A cysteine in a loop, the first in a Cys-His-Met-Cys motif, marked the binding site on a glutaredoxin domain-containing protein from Halobacillus. The binder was a nanobody. Every structure and outcome here came from a model's prediction of the interface, not from measurement.

Target sequence: MNVLYTIDGCHMCAEARKSLLDRHIPFKEVNLFRTPGAQKQLKERFGEVYVPVVLTSAASIKGKEIFTHSFHSITNK

Starting nanobody, the first template: QVQLVESGGGLVQAGGSLRLSCAASGASISLFDVTWFRQAPGKEREFVAAVRLIDDTTTYLPSVKGRFTISRDNAKNTVYLQMSSLKPEDTAVYYCGGLRAVPYDPGLYKVYWGQGTQVTVSS

A model of the two together, with the target as the first chain:
């Protein structure tokens, strides 16, 4: 499962969402303001709260890498 | 340690004005895209206004455009939200958030926000 982490008012987060949708990549969105524990989860994983980030079962894909990552092998099946 | 702290909220009559401040400590406000959000009781948080780091381009929620002005004062390390022609529906807790680009990681941002300041507009 691909999980996209976002925050309101983040332009790059909106672009990342659009890119995943346009490429028909399945994902769940977690908004840091609306999901208890999401900020802590990111801080524990990265030491900081970053957006946009996609967490897969195997990797973390951050920032502009989201636009080029294939997501094909694990998340499409 | 980087912090953003909001201030300037209060009780004001409809038609009145307030200026909110978002003061940075531990880093220069000049390094941030800054956004104001608000949340009324029982409602979802909504975007209000933003100022971009790179060119100071501003954007506004349509219902506040023409009434609210966001501005940056790097000398005071502060972003302001000047609110005019206030209406009871502007009543909310106002938060400022900061996004700072991560060096050498294009399109990635560190996220900061404050604890909020209450604005109450009476009719």

Numbering ran sequentially along each chain, without an antibody scheme. The nanobody's CDR3 lay along the target's Val49 to Val51 strand and reached its Cys10, Met12 and Lys64. Framework residues met the target around Asp8 and Phe33, and the binder's Glu44 formed a salt bridge with target Arg34. Each mutant was made from the template, the best design so far, and compared with it.

Mutant 1 was p.Val102Tyr+p.Gly107Ser+p.Leu108Trp, all in CDR3. Val102 had rested on target Tyr50, Gly107 had grazed target Met12, Val51, Pro52, Gly63 and Lys64, and Leu108 had packed against target Tyr50, Lys62 and Gly63. The result was a large predicted loss. No reliable pose emerged, perhaps because the enlarged side chains crowded the loop.

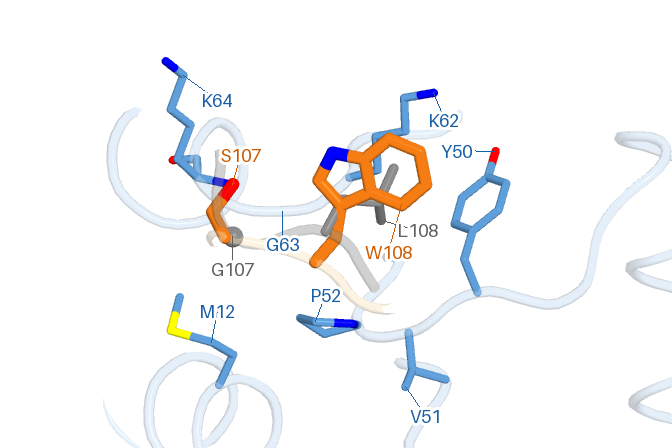
Binder changes p.Leu108Trp and p.Gly107Ser near target Tyr50, Lys62 and Gly63, with old side chains gray, new ones orange and target residues blue. Here and below, any dashes link polar atoms that lie close in one sampled model; the description keeps to bonds found in a majority of the models.

Mutant 2, p.Gly107Leu+p.Leu108Arg+p.Tyr109Lys, altered the same glycine and leucine, along with a tyrosine that had covered target Met12 and shared a backbone hydrogen bond with target Val51. It was computed to be highly unfavorable. The complex could not be placed with confidence; added positive charge may have suited neither Met12 nor the target's lysines.

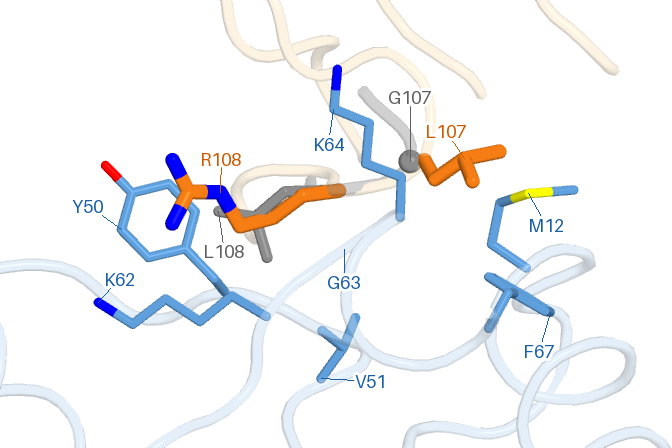
Changes p.Leu108Arg and p.Gly107Leu near target Met12, Tyr50 and Lys62.

Mutant 3 carried p.Arg52Tyr+p.Lys110Arg. Arg52, in CDR2, had no consistent target contact, while Lys110, in CDR3, had lain against target Tyr50 and Glu48, forming a salt bridge with the latter. A predicted gain made this the template. Arg110 kept those interactions, and Tyr52 brushed target Gly9. The framework's Trp113 left target Ile7 and gained a hydrogen bond to target Gln39. That bond may have helped, but neither change could be credited alone.

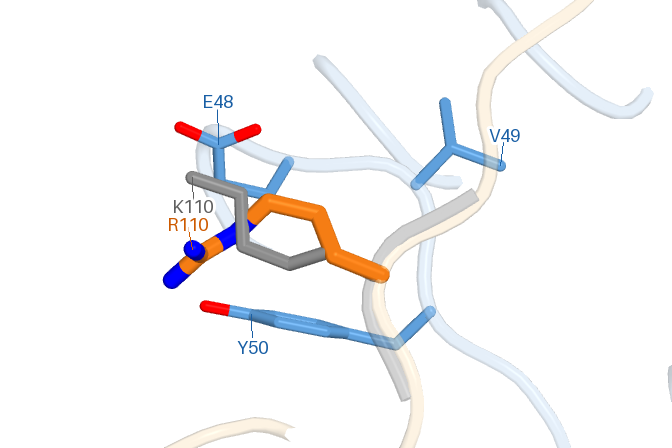
Change p.Lys110Arg beside target Glu48, Val49 and Tyr50.

Mutant 4, p.Gly107Ala+p.Val111Trp, changed the glycine and a CDR3 valine that had sat among target Ile7, Val49 and Val51, its backbone bonded to Val49. A large predicted loss followed, with no dependable pose. Tryptophan was probably too bulky for a spot where the backbones ran so close.

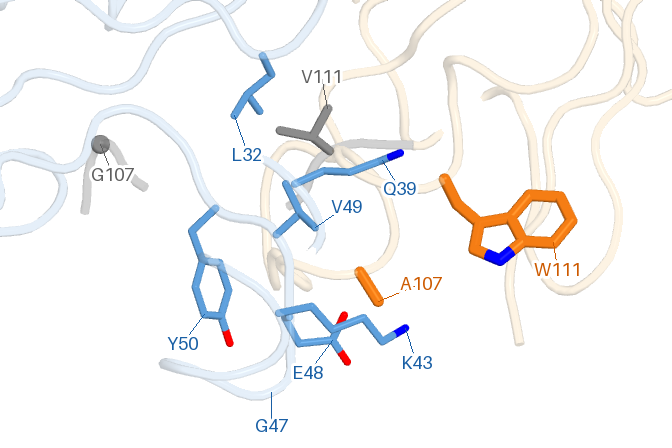
Changes p.Val111Trp and p.Gly107Ala, overlaid on the template's pose near target Gln39, Val49 and Tyr50.

Mutant 5 was p.Pro106Arg+p.Leu108Arg. Pro106, in CDR3, had packed against target Lys64 and bonded to its backbone, and Leu108 had lain beside target Lys62. The pair was computed to be strongly unfavorable. The pose became uncertain, plausibly because arginines faced lysines and the loop lost proline's rigidity.

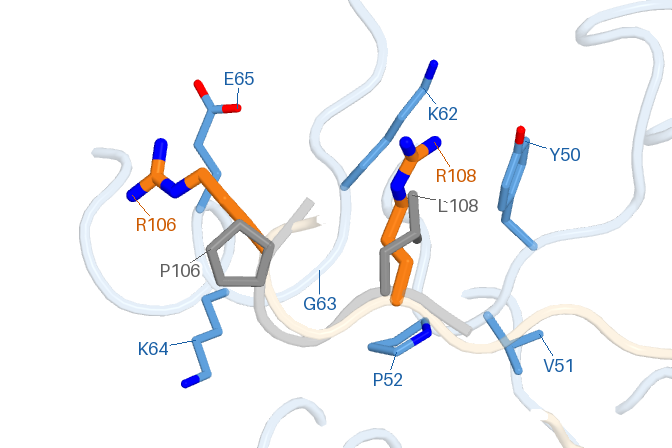
Changes p.Leu108Arg and p.Pro106Arg near target Tyr50, Lys62 and Lys64.

In mutant 6, p.Leu99Ile+p.Tyr109Gly, the outgoing CDR3 leucine had touched target Ile7 and Cys10, and the tyrosine target Met12 and Val51. This brought a large predicted loss. No trustworthy pose remained to inspect, though glycine would have uncovered Met12 and loosened the backbone facing Val51.

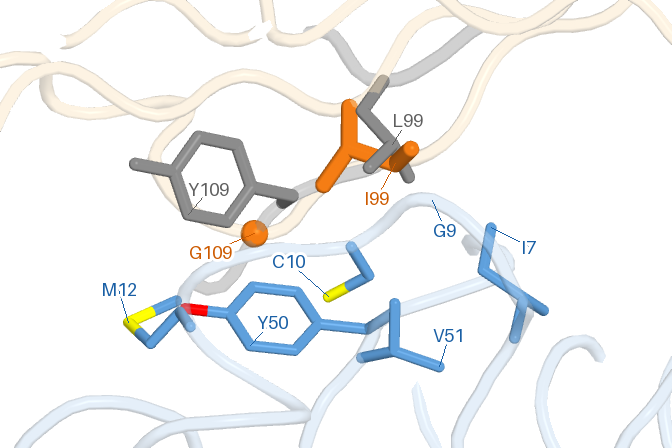
Changes p.Leu99Ile and p.Tyr109Gly near target Ile7, Cys10 and Met12.

Mutant 7 combined p.Thr35Leu+p.Tyr109Met. Thr35, in CDR1, had only skimmed target Asp8 and Gly9, while Tyr109 had covered target Met12. The combination was computed to be favorable and became the template. Leu35 packed against Gly9, and Met109 preserved both the Met12 contact and the backbone bond to target Val51. The binder's Asp105 met target Gly63 and took over from Pro106 in packing and bonding with target Lys64. Leucine's longer reach toward the glycine was a plausible, unisolated contributor.

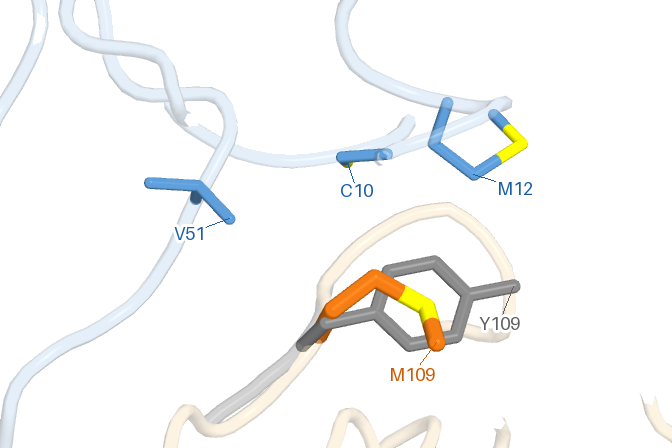
Change p.Tyr109Met beside target Cys10, Met12 and Val51.

Mutant 8 was p.Tyr104Met+p.Leu108Arg. Tyr104, in CDR3, had lightly touched target Tyr50 and Lys64, and Leu108 had spanned target Tyr50, Lys62 and Gly63. The predicted loss was large. Met104 found no stable contact, and the binder's Asp105 no longer packed against Gly63 or Lys64. Arg108 still reached Tyr50 but brought its positive charge close to Lys62, suggesting repulsion.

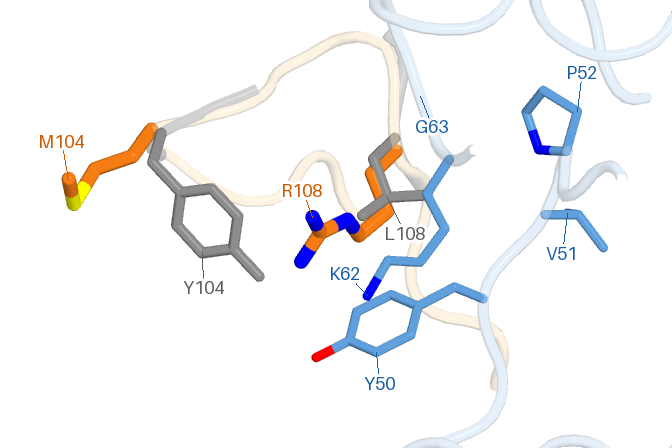
Changes p.Leu108Arg and p.Tyr104Met near target Tyr50, Lys62 and Gly63.

Mutant 9 carried p.Tyr52Arg+p.Leu108Ile. In this template Tyr52 had packed against target Gly9 and His11 and hydrogen-bonded to the Gly9 backbone, while Leu108 had held its usual place by target Tyr50. The mutant was computed to be very unfavorable. Ile108 kept leucine's partners, but Arg52 merely grazed His11, and the binder's Val111 slipped off Tyr50. Losing the tyrosine's hold on Gly9 seemed the likelier cause.

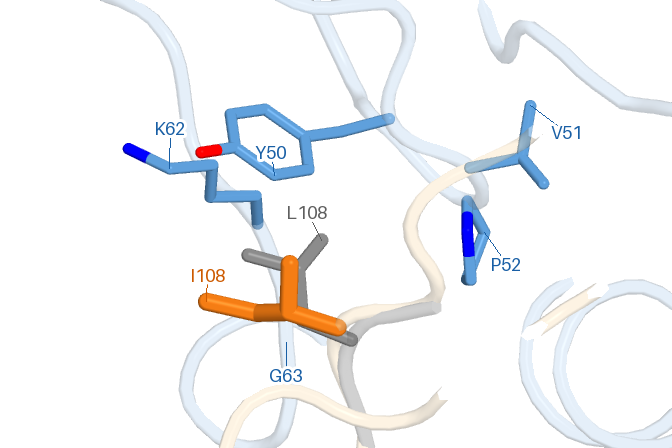
Change p.Leu108Ile beside target Tyr50, Lys62 and Gly63.

Mutant 10 was p.Leu35Thr+p.Gly107Ala+p.Arg110Lys. Leu35 had pressed on target Gly9, Gly107 had skimmed target Met12 through Pro52 and Lys64 at scattered points, and Arg110 had lain against target Glu48 and Tyr50. The outcome was a predicted loss. Ala107 packed against target Gly63 and Lys64, and Lys110 made a salt bridge with Glu48. These apparently did not offset Thr35's faint contact with Gly9 or the binder's Val111 leaving Tyr50.

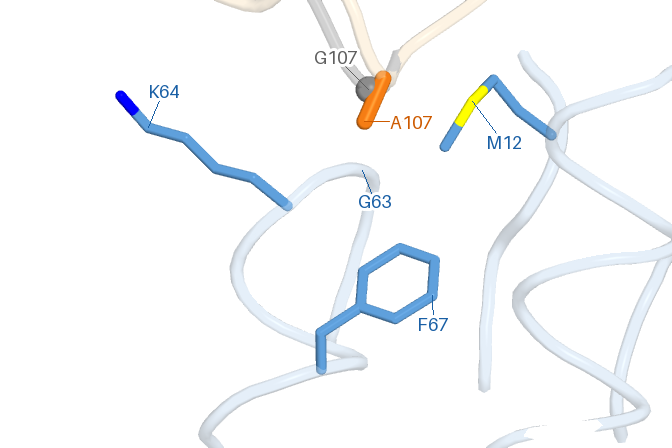
Change p.Gly107Ala near target Met12, Gly63 and Lys64.

Mutant 11, p.Tyr52Arg+p.Met109Ser, replaced the residues that had covered target Gly9 and His11 and target Met12, respectively. A large predicted loss resulted. Arg52 again only brushed His11, and the binder's Val111 lost target Tyr50. Ser109 kept the backbone bond to target Val51 but no longer reached Met12, so reduced packing around the cysteine motif probably contributed.

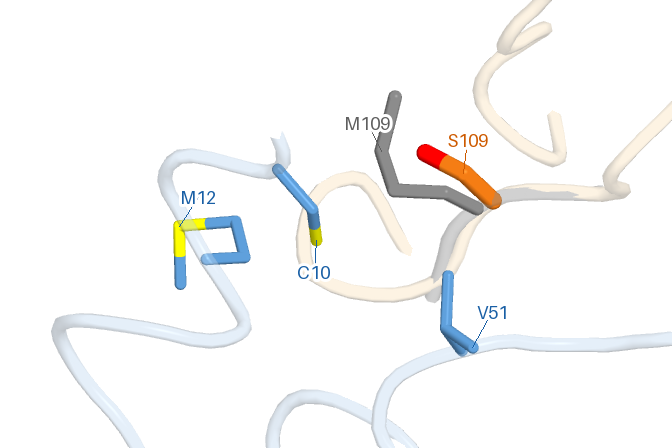
Change p.Met109Ser beside target Cys10, Met12 and Val51.

Mutant 12 combined p.Leu99Ile+p.Tyr104Asp+p.Val111Ile. Leu99 had touched target Ile7 and Cys10, Tyr104 had grazed target Tyr50 and Lys64, and Val111 had lain along target Val49 to Val51. It was computed to be markedly unfavorable. Ile99 kept its partners, and Ile111 retained the backbone bond while trading Tyr50 for Ile7. Asp104 had no lasting contact, and the binder's Asp105 left target Gly63. These modest shifts did not explain so large an effect.

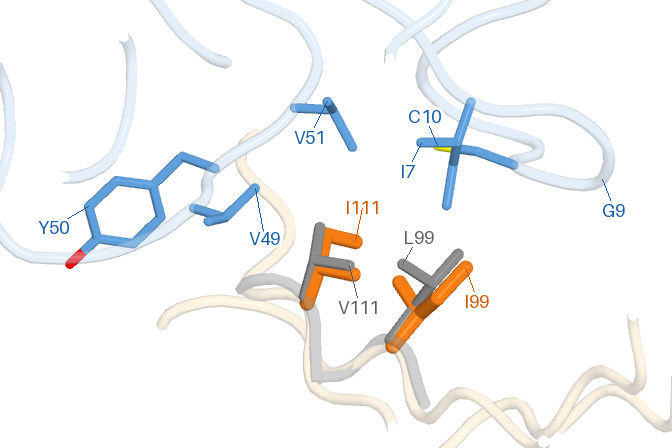
Changes p.Val111Ile and p.Leu99Ile near target Ile7, Cys10, Val49 and Val51.

Mutant 13 was p.Leu99Ile+p.Gly107Gln+p.Arg110Met. Leu99 had bridged target Ile7 and Cys10, Gly107 had made only glancing contacts, and Arg110 had rested on target Glu48 and Tyr50. It gave a predicted loss. Gln107 packed against target Met12, Gly63, Lys64 and Phe67, but Ile99 lost Ile7 and the binder's Val111 lost Tyr50. Met110 kept arginine's packing without its charge. Filling the space at 107 apparently could not compensate.

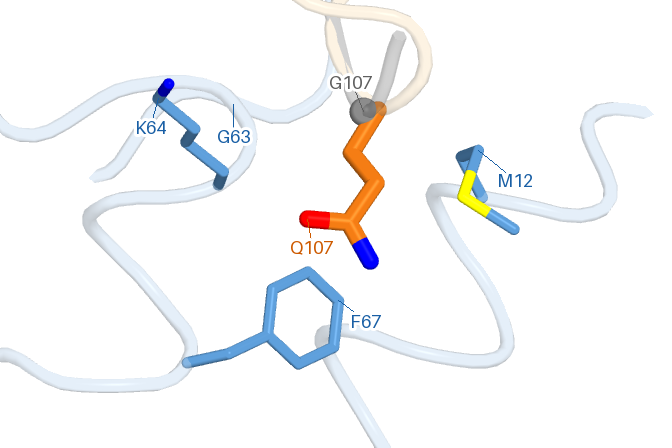
Change p.Gly107Gln among target Met12, Gly63, Lys64 and Phe67.

Mutant 14 carried p.Asp55Gly+p.Asp105Tyr+p.Met109Tyr. Asp55, in CDR2, had no persistent target contact. Asp105, in CDR3, had touched target Gly63 and Lys64 and bonded to the Lys64 backbone, and Met109 had covered target Met12. With a predicted gain, this became the template. Gly55 stayed clear of the target, and Tyr109 matched methionine's contacts. Tyr105 packed against target Lys62 and Glu65 and hydrogen-bonded to Glu65, while the binder's Pro106 recovered its packing and backbone bond with Lys64. The wider hold on this patch was a likely reason, although no change was isolated.

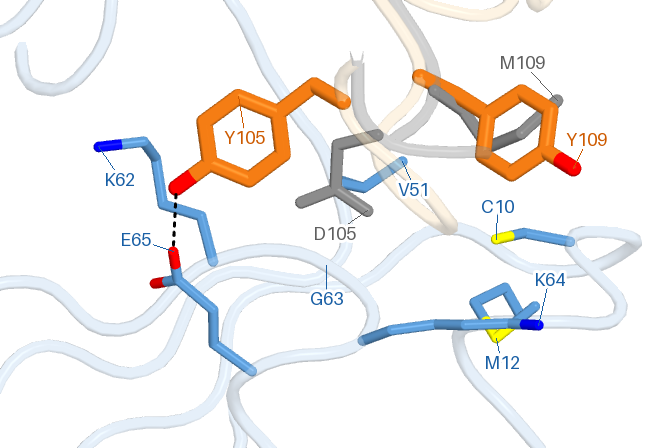
Changes p.Met109Tyr and p.Asp105Tyr near target Met12, Lys62 and Glu65.

Mutant 15, p.Leu99Val+p.Tyr105Asn, altered the leucine on target Ile7 and Cys10 and the tyrosine on target Lys62 and Glu65. It was computed to be strongly unfavorable. Val99 reached only Ile7, and Asn105 made no steady contact. The binder's Leu35 and Phe47 came off target Gly9, and its Glu44 stopped packing against target Arg34. Both replacements were probably too short.

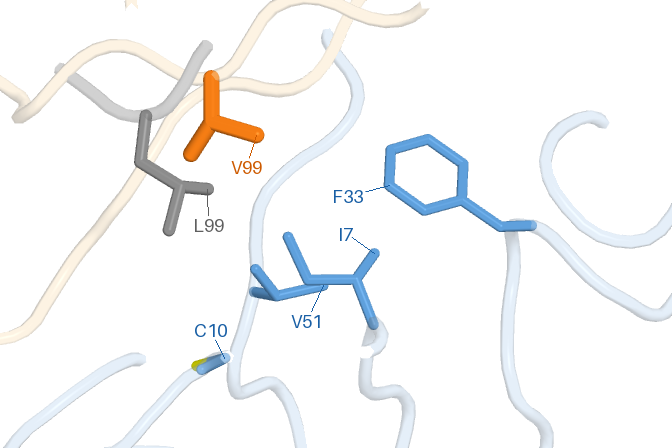
Change p.Leu99Val near target Ile7, Cys10 and Phe33.

Mutant 16 was p.Leu99Asn+p.Gly107Pro. Leu99 had again spanned target Ile7 and Cys10, and Gly107 had lightly touched target Met12 and its surroundings. The outcome was a large predicted loss. Asn99 kept only Ile7, while Pro107 and Pro106 packed against Met12 and Tyr109 reached Cys10. The binder's Leu35 moved from target Gly9 to Phe33, and its Glu44 and Arg45 lost packing against target Arg34 and Phe33, respectively. A polar residue at a nonpolar spot and a stiffened loop may have shifted the nanobody.

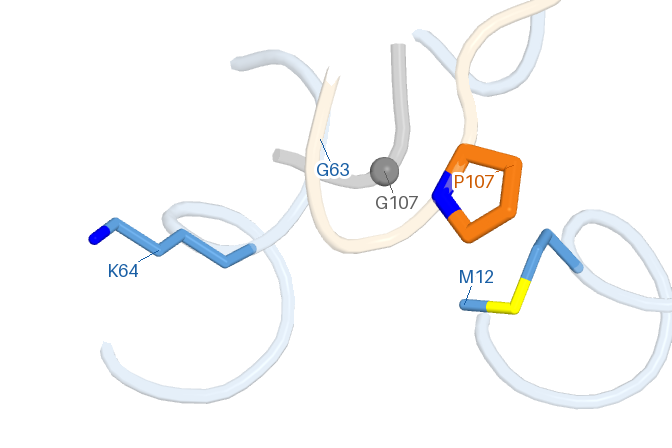
Change p.Gly107Pro near target Met12, Gly63 and Lys64.

The best design overall was mutant 14, with a confidently modelled interface and a large predicted gain over the start. It carried p.Thr35Leu+p.Arg52Tyr+p.Asp55Gly+p.Asp105Tyr+p.Lys110Arg.

Final nanobody: QVQLVESGGGLVQAGGSLRLSCAASGASISLFDVLWFRQAPGKEREFVAAVYLIGDTTTYLPSVKGRFTISRDNAKNTVYLQMSSLKPEDTAVYYCGGLRAVPYYPGLYRVYWGQGTQVTVSS

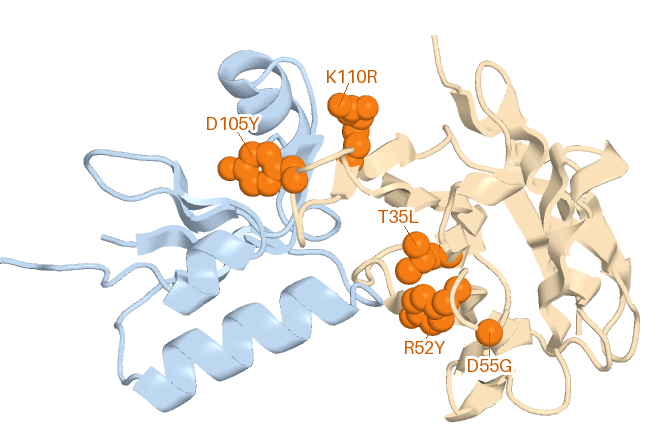
The whole final complex, with the target pale blue, the binder pale orange and side chains that differ from the start as orange spheres.

Because changes always came in groups, preferences at single positions remained inferences. The predictions favored a CDR3 whose backbone bonded to target Val49, Val51 and Lys64, through binder Val111, residue 109 and Pro106. Around the target's cysteine motif, they favored Leu99 on Ile7 and Cys10, Leu35 and Tyr52 on Gly9, and a sizeable uncharged side chain at 109, tyrosine or methionine, over Met12. Farther along, they favored Leu108 on target Tyr50, Arg110 by target Glu48 and Tyr105 reaching target Lys62 and Glu65. The framework supported these with Phe37, Phe47 and Trp113 around target Asp8, Phe33 and Gln39, and Glu44 paired with target Arg34.

The predictions argued against arginine at binder positions 106 and 108, facing the target's lysines, and against bulky tryptophan at 108 or 111. Small or charged residues at 109 were also disfavored. Every mutant that replaced Leu99, Gly107 or Leu108 was a predicted loss, even when the new side chain added contacts.